An asparagine on one of the target's helices marks this site, offering a polar amide among the small and hydrophobic side chains around it. The target is the phage tail assembly chaperone protein (E, or 41 or 14) from Succinivibrionaceae, possibly a single domain of it, and its partner is a 90-residue minibinder.

Target sequence: MSYLEQIKSLKFKISKVTVDGVDFYLRELSGKARIDFENEKDLQLRVLKMMHASLCDADGNLTEKPEDFNAFMESVPNKVLNALVNAFSALNITSETSLKN

Starting binder: SNLSPESKKVLKELQELLKKYEGKNQPEKIAKEMLEIFKKNGPFSDDEALLVVYSLAAYIHKKGLNDDFPNFFSIAQDFLRFWQEYKASQ

Folding the sequences together gives this model.
């Protein structure tokens, strides 16, 4: 296995989120994706765009394109957005210390 | 730990605030109270405030509390709007 193939075998974490019997999947963002979103100065939009970019299928293949963000936000119920943002935060943003019980 | 002692204190106070308002649809009122908690324990940067709020989001997810706090997204959005207005006025 080449060095490049060894790097490609490093796995992104995937989280499953179920809302009213519907399954959604989120993947860890790549380092490049995180850098690209730093250009968004609106803190609310930054996290929403990052969450949207992390949506994937069950195998971890990213499924959403940036140009579809507005359509996505207009089509998704608030309950679903709530669950997705919370799961995204746990996957990508969280500190490990103060969140343990 | 990547949260400062001040940020950890705010996170704990926000958890208690959410428990106080559990089941109530008052996102703007709760967001204003969140702002006061940050002011009392501050100063905080934008990045620190964002980290605390979304650490709270992660807590809700990890504990399976989405149904207990169905309005949290609205609360967080209102808070970040008020936070940005507050910081701009400083």
């Amino acid at each position: 296995m080449s060095y490049l193939e060894q790097i490609k075998s490093l796995k992104f974490k995937i989280s499953k989120v179920t809302v009213d019997g519907v399954d959604f999947y989120l993947r860890e963002l790549s380092g490049k994706a995180r850098i690209d979103f730093e250009n968004e100065k609106d803190l609310q939009l930054r996290v929403l765009k990052m969450m949207h970019a992390s949506l994937c299928d069950a195998d971890g293949n990213l499924t959403e394109k940036p140009e579809d963000f507005n359509a996505f936000m207009e089509s998704v119920p608030n309950k679903v957005l709530n669950a997705l943002v919370n799961a995204f935060s746990a996957l990508n943003i969280t500190s490990e210390t103060s969140l343990k019980n | 730990s990547n949260l400062s002692p001040e940020s950890k204190k705010v996170l704990k106070e926000l958890q208690e605030l959410l428990k106080k308002y559990e089941g109530k649809n008052q996102p703007e009122k709760i967001a204003k109270e969140m702002l006061e908690i940050f002011k009392k324990n501050g100063p905080f940067s934008d990045d620190e405030a964002l980290l605390v709020v979304y650490s709270l989001a992660a807590y809700i997810h990890k504990k399976g509390l989405n149904d207990d706090f169905p309005n949290f997204f609205s609360i967080a959005q209102d808070f970040l709007r008020f936070w940005q207005e507050y910081k701009a006025s400083q």

All structures here are predictions, and every binding outcome is computed from them rather than measured.

That asparagine is target Asn86. The binder's third helix lies across it and target Ala87, Ser89, Ala90 and Ile93, while the fourth helix meets target Leu43, Gln44, Leu48, Leu81, Asn82 and Val85. Each trial makes one mutation in the binder and is compared with the current lead, the best design up to that point.

## Trial 1: Pro70

Problem: Binder Pro70, in a loop, grazes target Asn78 and Asn82. Should valine in place of Pro70 weaken binding?

Solution: No, predicted binding is about the same, and the starting design remains the current lead. Valine grazes the same pair. Binder Leu50 loses contact with target Val47, and binder Tyr54 with target Val85, at no evident cost.

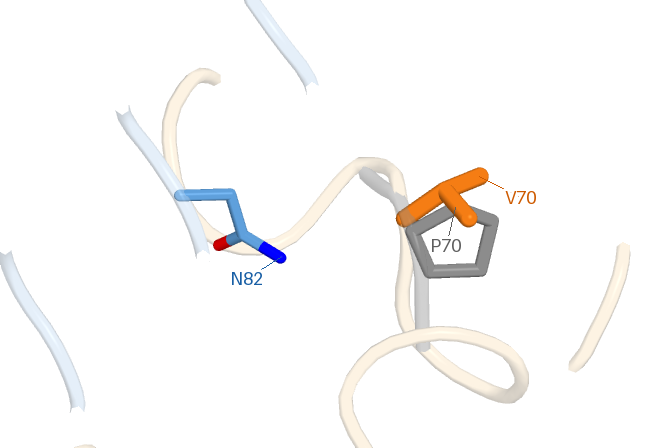
Valine in place of Pro70 near target Asn82, with the old side chain gray, the new one orange and the target blue. These views use one predicted model apiece and draw its polar contacts as dashes; a bond that most other predictions lack is treated as absent in the text.

## Trial 2: Asn66

Problem: Binder Asn66, in a loop, rests on target Ala83 and hydrogen-bonds to target Asn86. Does phenylalanine in place of Asn66 make a better binder?

Solution: No, it is predicted to be far worse. The complex cannot be modelled reliably, so the new contacts are unknown. A phenyl ring cannot replace the amide's hydrogen bond, and it may also be too bulky here.

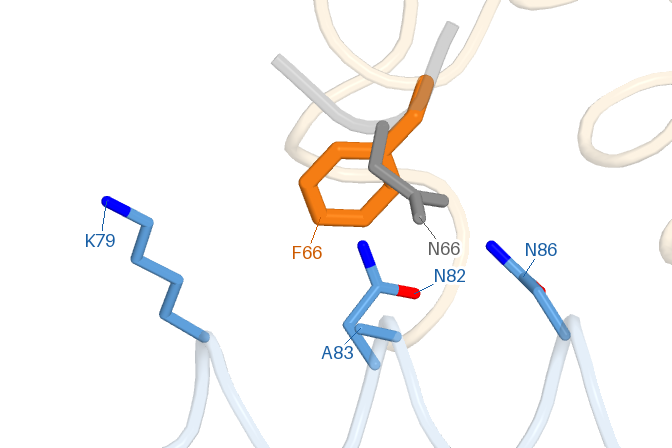
Phenylalanine in place of Asn66, with target Lys79, Asn82, Ala83 and Asn86.

## Trial 3: Ala58

Problem: Binder Ala58, on the third helix, sits against target Ser89 and Ala90. How does asparagine in place of Ala58 affect binding?

Solution: Predicted binding suffers greatly, and no dependable arrangement of the two proteins emerges. Alanine lets helices approach closely, so the larger, polar amide probably lacks room between them.

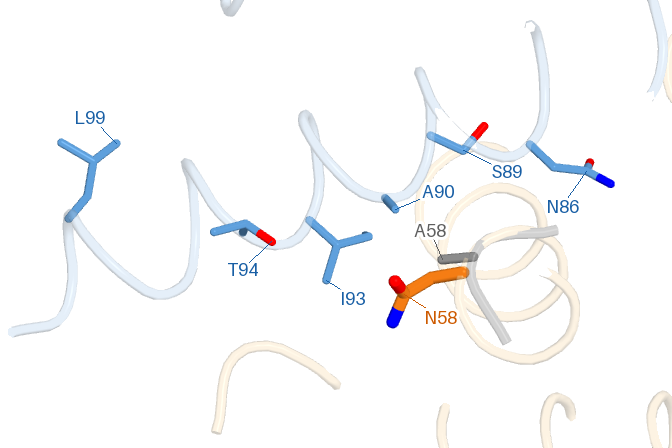
Asparagine in place of Ala58, with target Asn86, Ser89, Ala90 and Ile93.

## Trial 4: Tyr59

Problem: Binder Tyr59, on the third helix, makes no consistent contact with the target. Should isoleucine in place of Tyr59 give a weaker binder than the current lead?

Solution: No, it is predicted to bind better, and this variant becomes the current lead. Isoleucine has no lasting contact with the target either, so contacts do not explain the gain. It may act indirectly, through the binder's own packing.

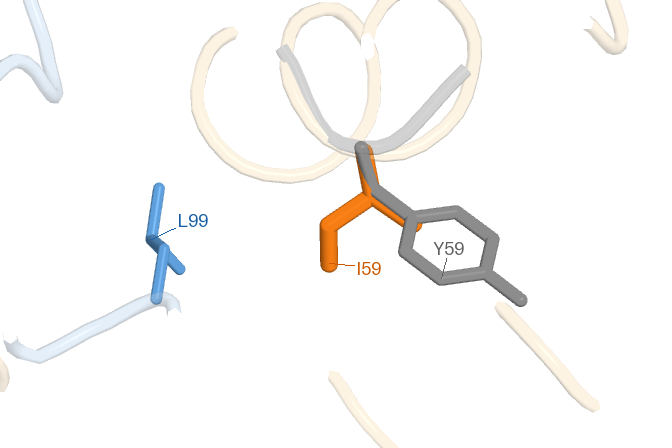
Isoleucine in place of Tyr59, with target Leu99.

## Trial 5: His61

Problem: Binder His61, on the third helix, covers target Asn86, Ala87 and Ala90. Is glutamine in place of His61 an improvement?

Solution: No, predicted binding is worse, so histidine stays. Glutamine reaches the same residues, but a flexible amide may cover them less snugly than a flat, rigid ring. Keeping the same neighbours does not guarantee the same fit.

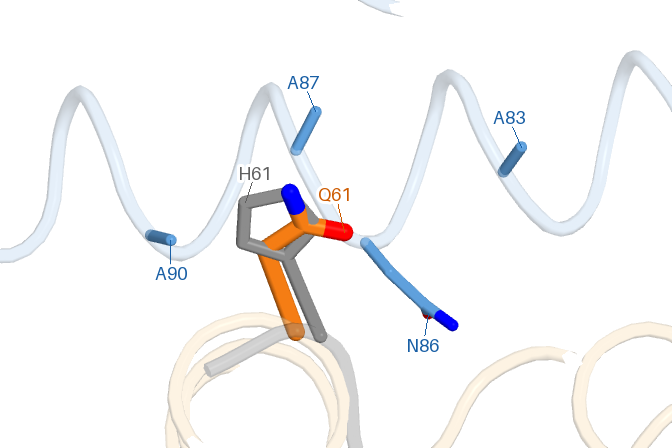
Glutamine in place of His61, with target Ala83, Asn86, Ala87 and Ala90.

## Trial 6: Lys63

Problem: Binder Lys63, on the third helix, just reaches target Asn101. What does asparagine in place of Lys63 do to binding?

Solution: Very little in the prediction, and the current lead stands. Asparagine makes no regular target contact, while binder Gln84 gains a hydrogen bond to target Asp42. The lysine's light touch seems dispensable.

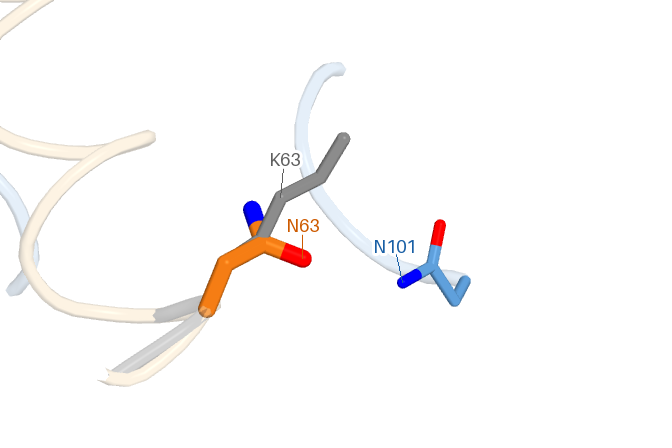
Asparagine in place of Lys63, with target Asn101.

## Trial 7: Arg81

Problem: Binder Arg81, on the fourth helix, brushes target Gln44. Should glycine in place of Arg81 make binding worse?

Solution: No, computed binding is about level, and the mutation is not kept. Glycine still brushes target Gln44, which suggests that the long, charged side chain adds little to the interface.

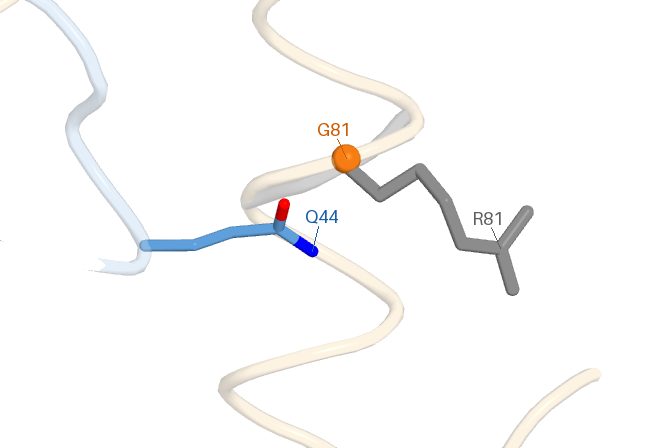
Glycine in place of Arg81, with target Gln44.

## Trial 8: Lys62

Problem: Binder Lys62, on the third helix, leans on target Ala90. Is the variant with arginine in place of Lys62 the better binder?

Solution: No, it is predicted to be comparable, so lysine stays. Arginine keeps the contact and adds a hydrogen bond to the backbone of target Ala90. That bond may merely replace one with water, bringing little net gain.

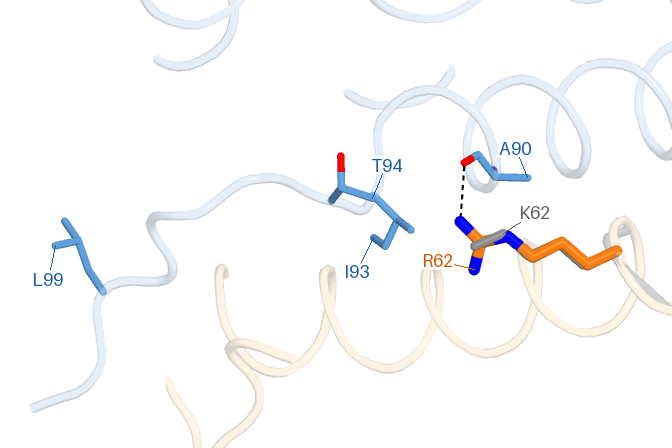
Arginine in place of Lys62, with target Ala90, Ile93, Thr94 and Leu99.

## Trial 9: Phe69

Problem: Binder Phe69, in a loop, lightly touches target Asn82. How does binding respond to lysine in place of Phe69?

Solution: It is predicted to weaken, and the mutation is dropped. Lysine finds no steady partner on the target. Binder Asn66 gains a backbone hydrogen bond to target Asn82, and binder Asn71 now touches that residue and hydrogen-bonds to target Asn78. However, binder Ala58 leaves target Ser89, and binder Lys62 leaves target Ala90. The ring may support a loop shape that keeps the third helix seated.

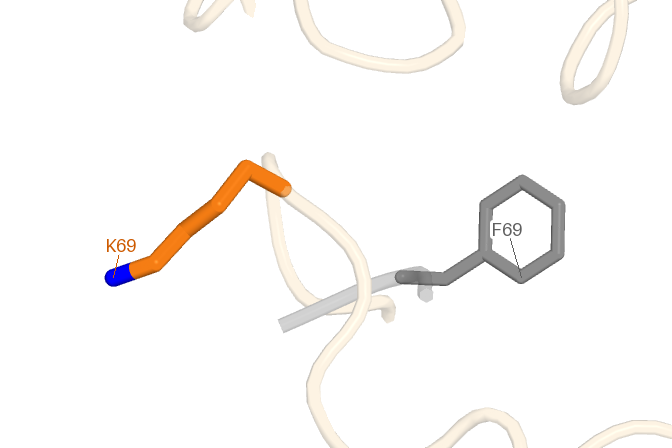
Lysine in place of Phe69, with the old binder laid onto the new pose and no target residue close enough to draw.

## Trial 10: Ala58

Problem: The current lead still holds Ala58 against target Ser89 and Ala90. Should serine in place of Ala58 weaken binding?

Solution: No, modelled binding is much the same, and alanine is retained. Serine meets both target residues. It is only a little larger than alanine, so it probably fits where asparagine does not.

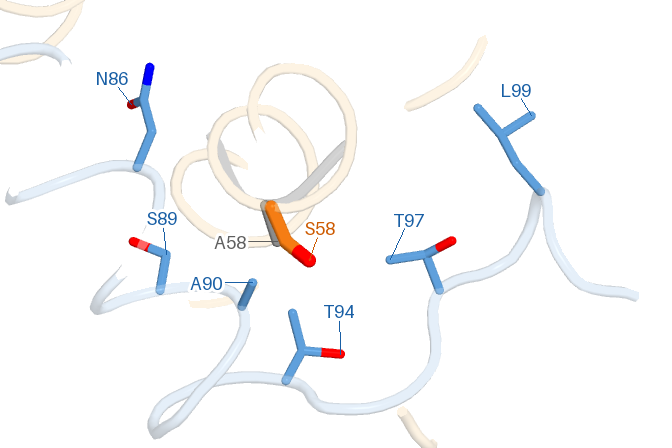
Serine in place of Ala58, with target Asn86, Ser89, Ala90 and Thr94.

## Trial 11: Ser1

Problem: Binder Ser1, at the start of the chain, lies against target Glu96. Does histidine in place of Ser1 improve on the current lead?

Solution: No, the two are predicted to be comparable, and serine stays. Histidine only skims target Ser95. Chain ends are often mobile, which may be why the exchange matters so little.

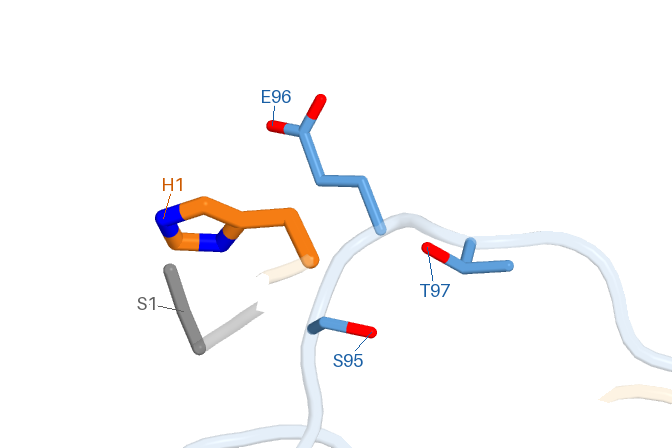
Histidine in place of Ser1, with target Ser95, Glu96 and Thr97 and the old binder laid onto the new pose.

## Trial 12: Ala57

Problem: Binder Ala57, on the third helix, presses against target Asn86. How is binding affected by tyrosine in place of Ala57?

Solution: It falls sharply in the prediction, and the binder cannot be placed on the target with confidence. A large ring in the space of a methyl group probably keeps the helices apart.

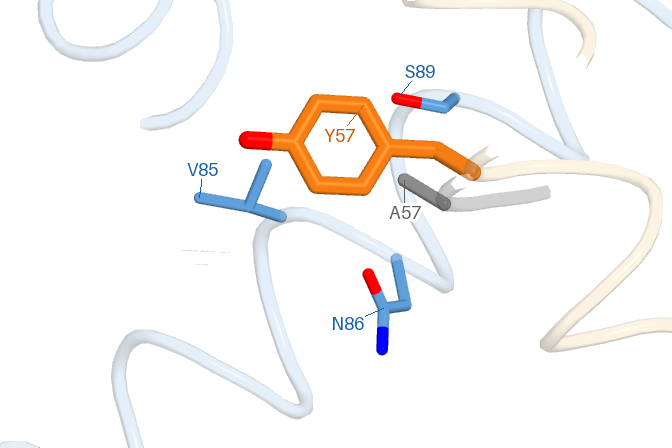
Tyrosine in place of Ala57, with target Val85, Asn86 and Ser89.

## Trial 13: Ala58

Problem: Binder Ala58 meets target Ser89 and Ala90 with only a methyl for a side chain. Should glycine in place of Ala58 give a poorer binder?

Solution: No, it is expected to bind about as well, and the current lead is unchanged. Glycine only grazes target Asn86, Ser89, Ala90 and Thr94, while binder Tyr54 and Ser55 gain backbone hydrogen bonds to target Thr94. These may offset the lost packing. Taken together, the variants at this position suggest a size limit.

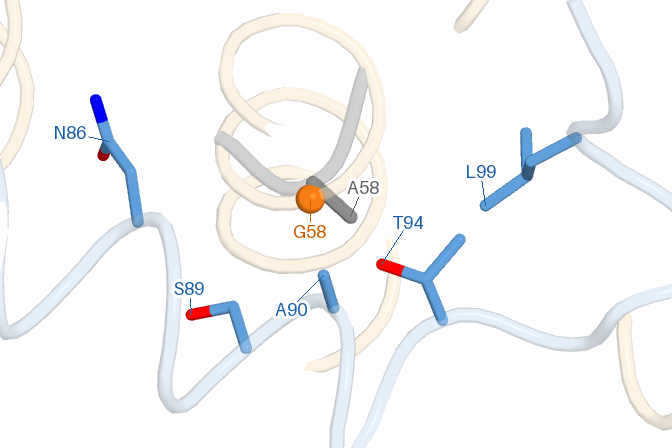
Glycine in place of Ala58, with target Asn86, Ser89, Ala90 and Thr94.

## Trial 14: Gln84

Problem: Binder Gln84, on the fourth helix, rests on target Leu43 and hydrogen-bonds to its backbone. Does arginine in place of Gln84 make the better binder?

Solution: No, it is predicted to be worse, so glutamine stays. Arginine trades both contacts for a salt bridge with target Asp42. A charge pair open to water is plausibly worth less than close packing combined with a backbone hydrogen bond.

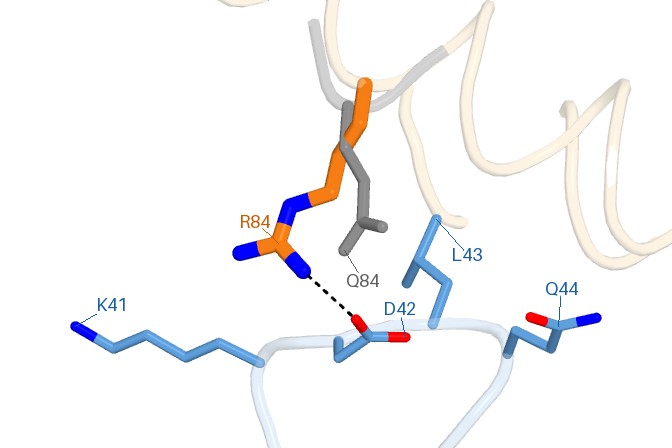
Arginine in place of Gln84, with target Lys41, Asp42, Leu43 and Gln44.

## Trial 15: Tyr54

Problem: Binder Tyr54, on the third helix, lies on target Val47, Val85, Ser89 and Ile93. What effect does leucine in place of Tyr54 have on binding?

Solution: Predicted binding improves, and this variant, which also carries Ile59, becomes the current lead. Leucine keeps target Val47, Ser89 and Ile93 but gives up target Val85, and binder Gln84 gains a hydrogen bond to the backbone of target Lys41. A compact aliphatic side chain probably suits this mostly hydrophobic patch better than an aromatic ring.

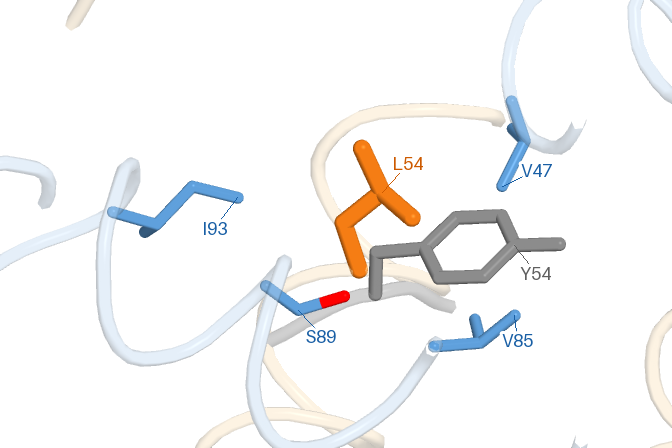
Leucine in place of Tyr54, with target Val47, Val85, Ser89 and Ile93.

## Trial 16: Trp83

Problem: Binder Trp83, on the fourth helix, makes only glancing contact with target Leu43. Should lysine in place of Trp83 weaken binding?

Solution: Yes, predicted binding is far worse than the current lead's. Lysine has no stable target contact, and neighbouring binder Gln84 loses its packing against target Leu43 and its hydrogen bonds to the backbone of target Lys41 and Leu43. Tryptophan may brace this end of the helix, mattering more than its own contact suggests.

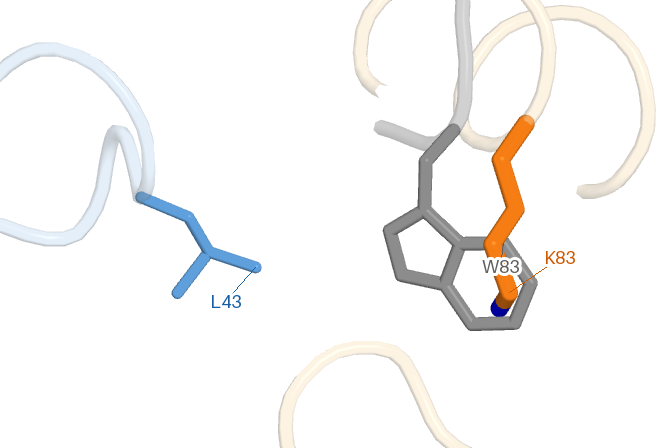
Lysine in place of Trp83, with target Leu43.

## Trial 17: Leu54

Problem: Binder Leu54 sits among target Val47, Ser89 and Ile93. Is phenylalanine in place of Leu54 an improvement?

Solution: No, it is predicted to bind far worse, and leucine stays. Phenylalanine keeps those partners and adds target Phe88, while binder Gln84 gains contact with target Asp42 but loses its bond to the backbone of target Lys41. Both aromatic residues trail leucine here, suggesting that shape matters more than added contact, though the contacts do not explain so large a drop.

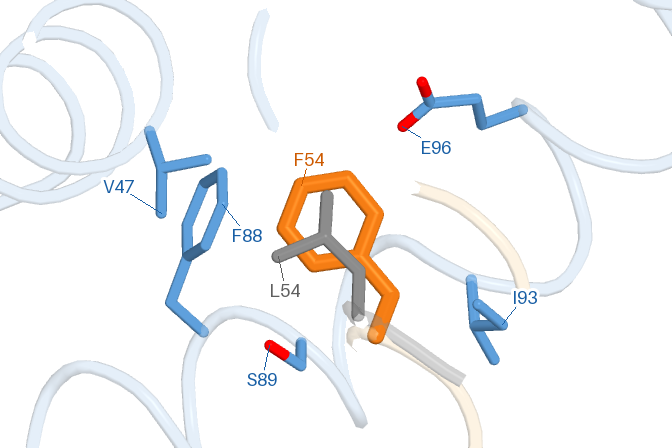
Phenylalanine in place of Leu54, with target Val47, Phe88, Ser89 and Ile93.

## What the target wants

The best design overall has leucine in place of Tyr54 and isoleucine in place of Tyr59, and it is predicted to bind far better than the start.

Final binder: SNLSPESKKVLKELQELLKKYEGKNQPEKIAKEMLEIFKKNGPFSDDEALLVVLSLAAIIHKKGLNDDFPNFFSIAQDFLRFWQEYKASQ

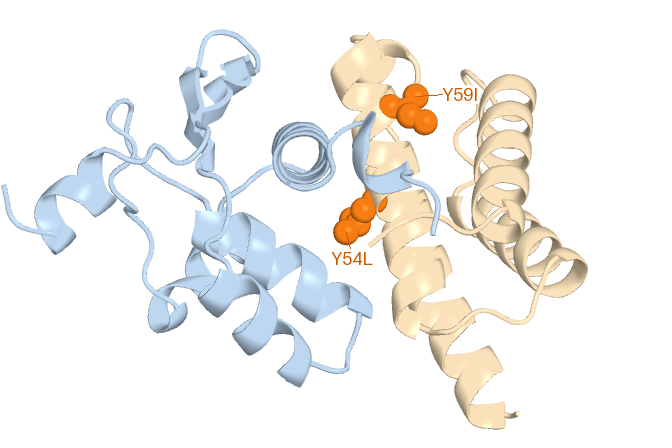
The final complex, with the target pale blue, the binder pale orange and the changed side chains, binder Leu54 and Ile59, as orange spheres.

On the binder's third helix, the predictions favor a close fit: leucine at 54 against target Val47, Ser89 and Ile93, alanine at 57, and alanine, serine or glycine at 58. Around target Asn86, they favor the ring of binder His61 and the hydrogen-bonding amide of binder Asn66. On the fourth helix, they favor glutamine at 84, bonded to the backbone of target Lys41 and Leu43. Binder Ile59, Phe69 and Trp83 are preferred over the alternatives tried, despite little or no target contact.

Other modelled contacts remain untested. Binder Phe73 lies against target Leu48, Asn78, Leu81, Asn82 and Val85, binder Gln77 and Leu80 meet target Gln44, and binder Asp47 forms a salt bridge with target Arg46.

The predictions argue against aromatic rings at binder positions 54 and 66, bulk at 57 or 58, lysine at 69 or 83, and trading the backbone hydrogen bonding at 84 for a salt bridge.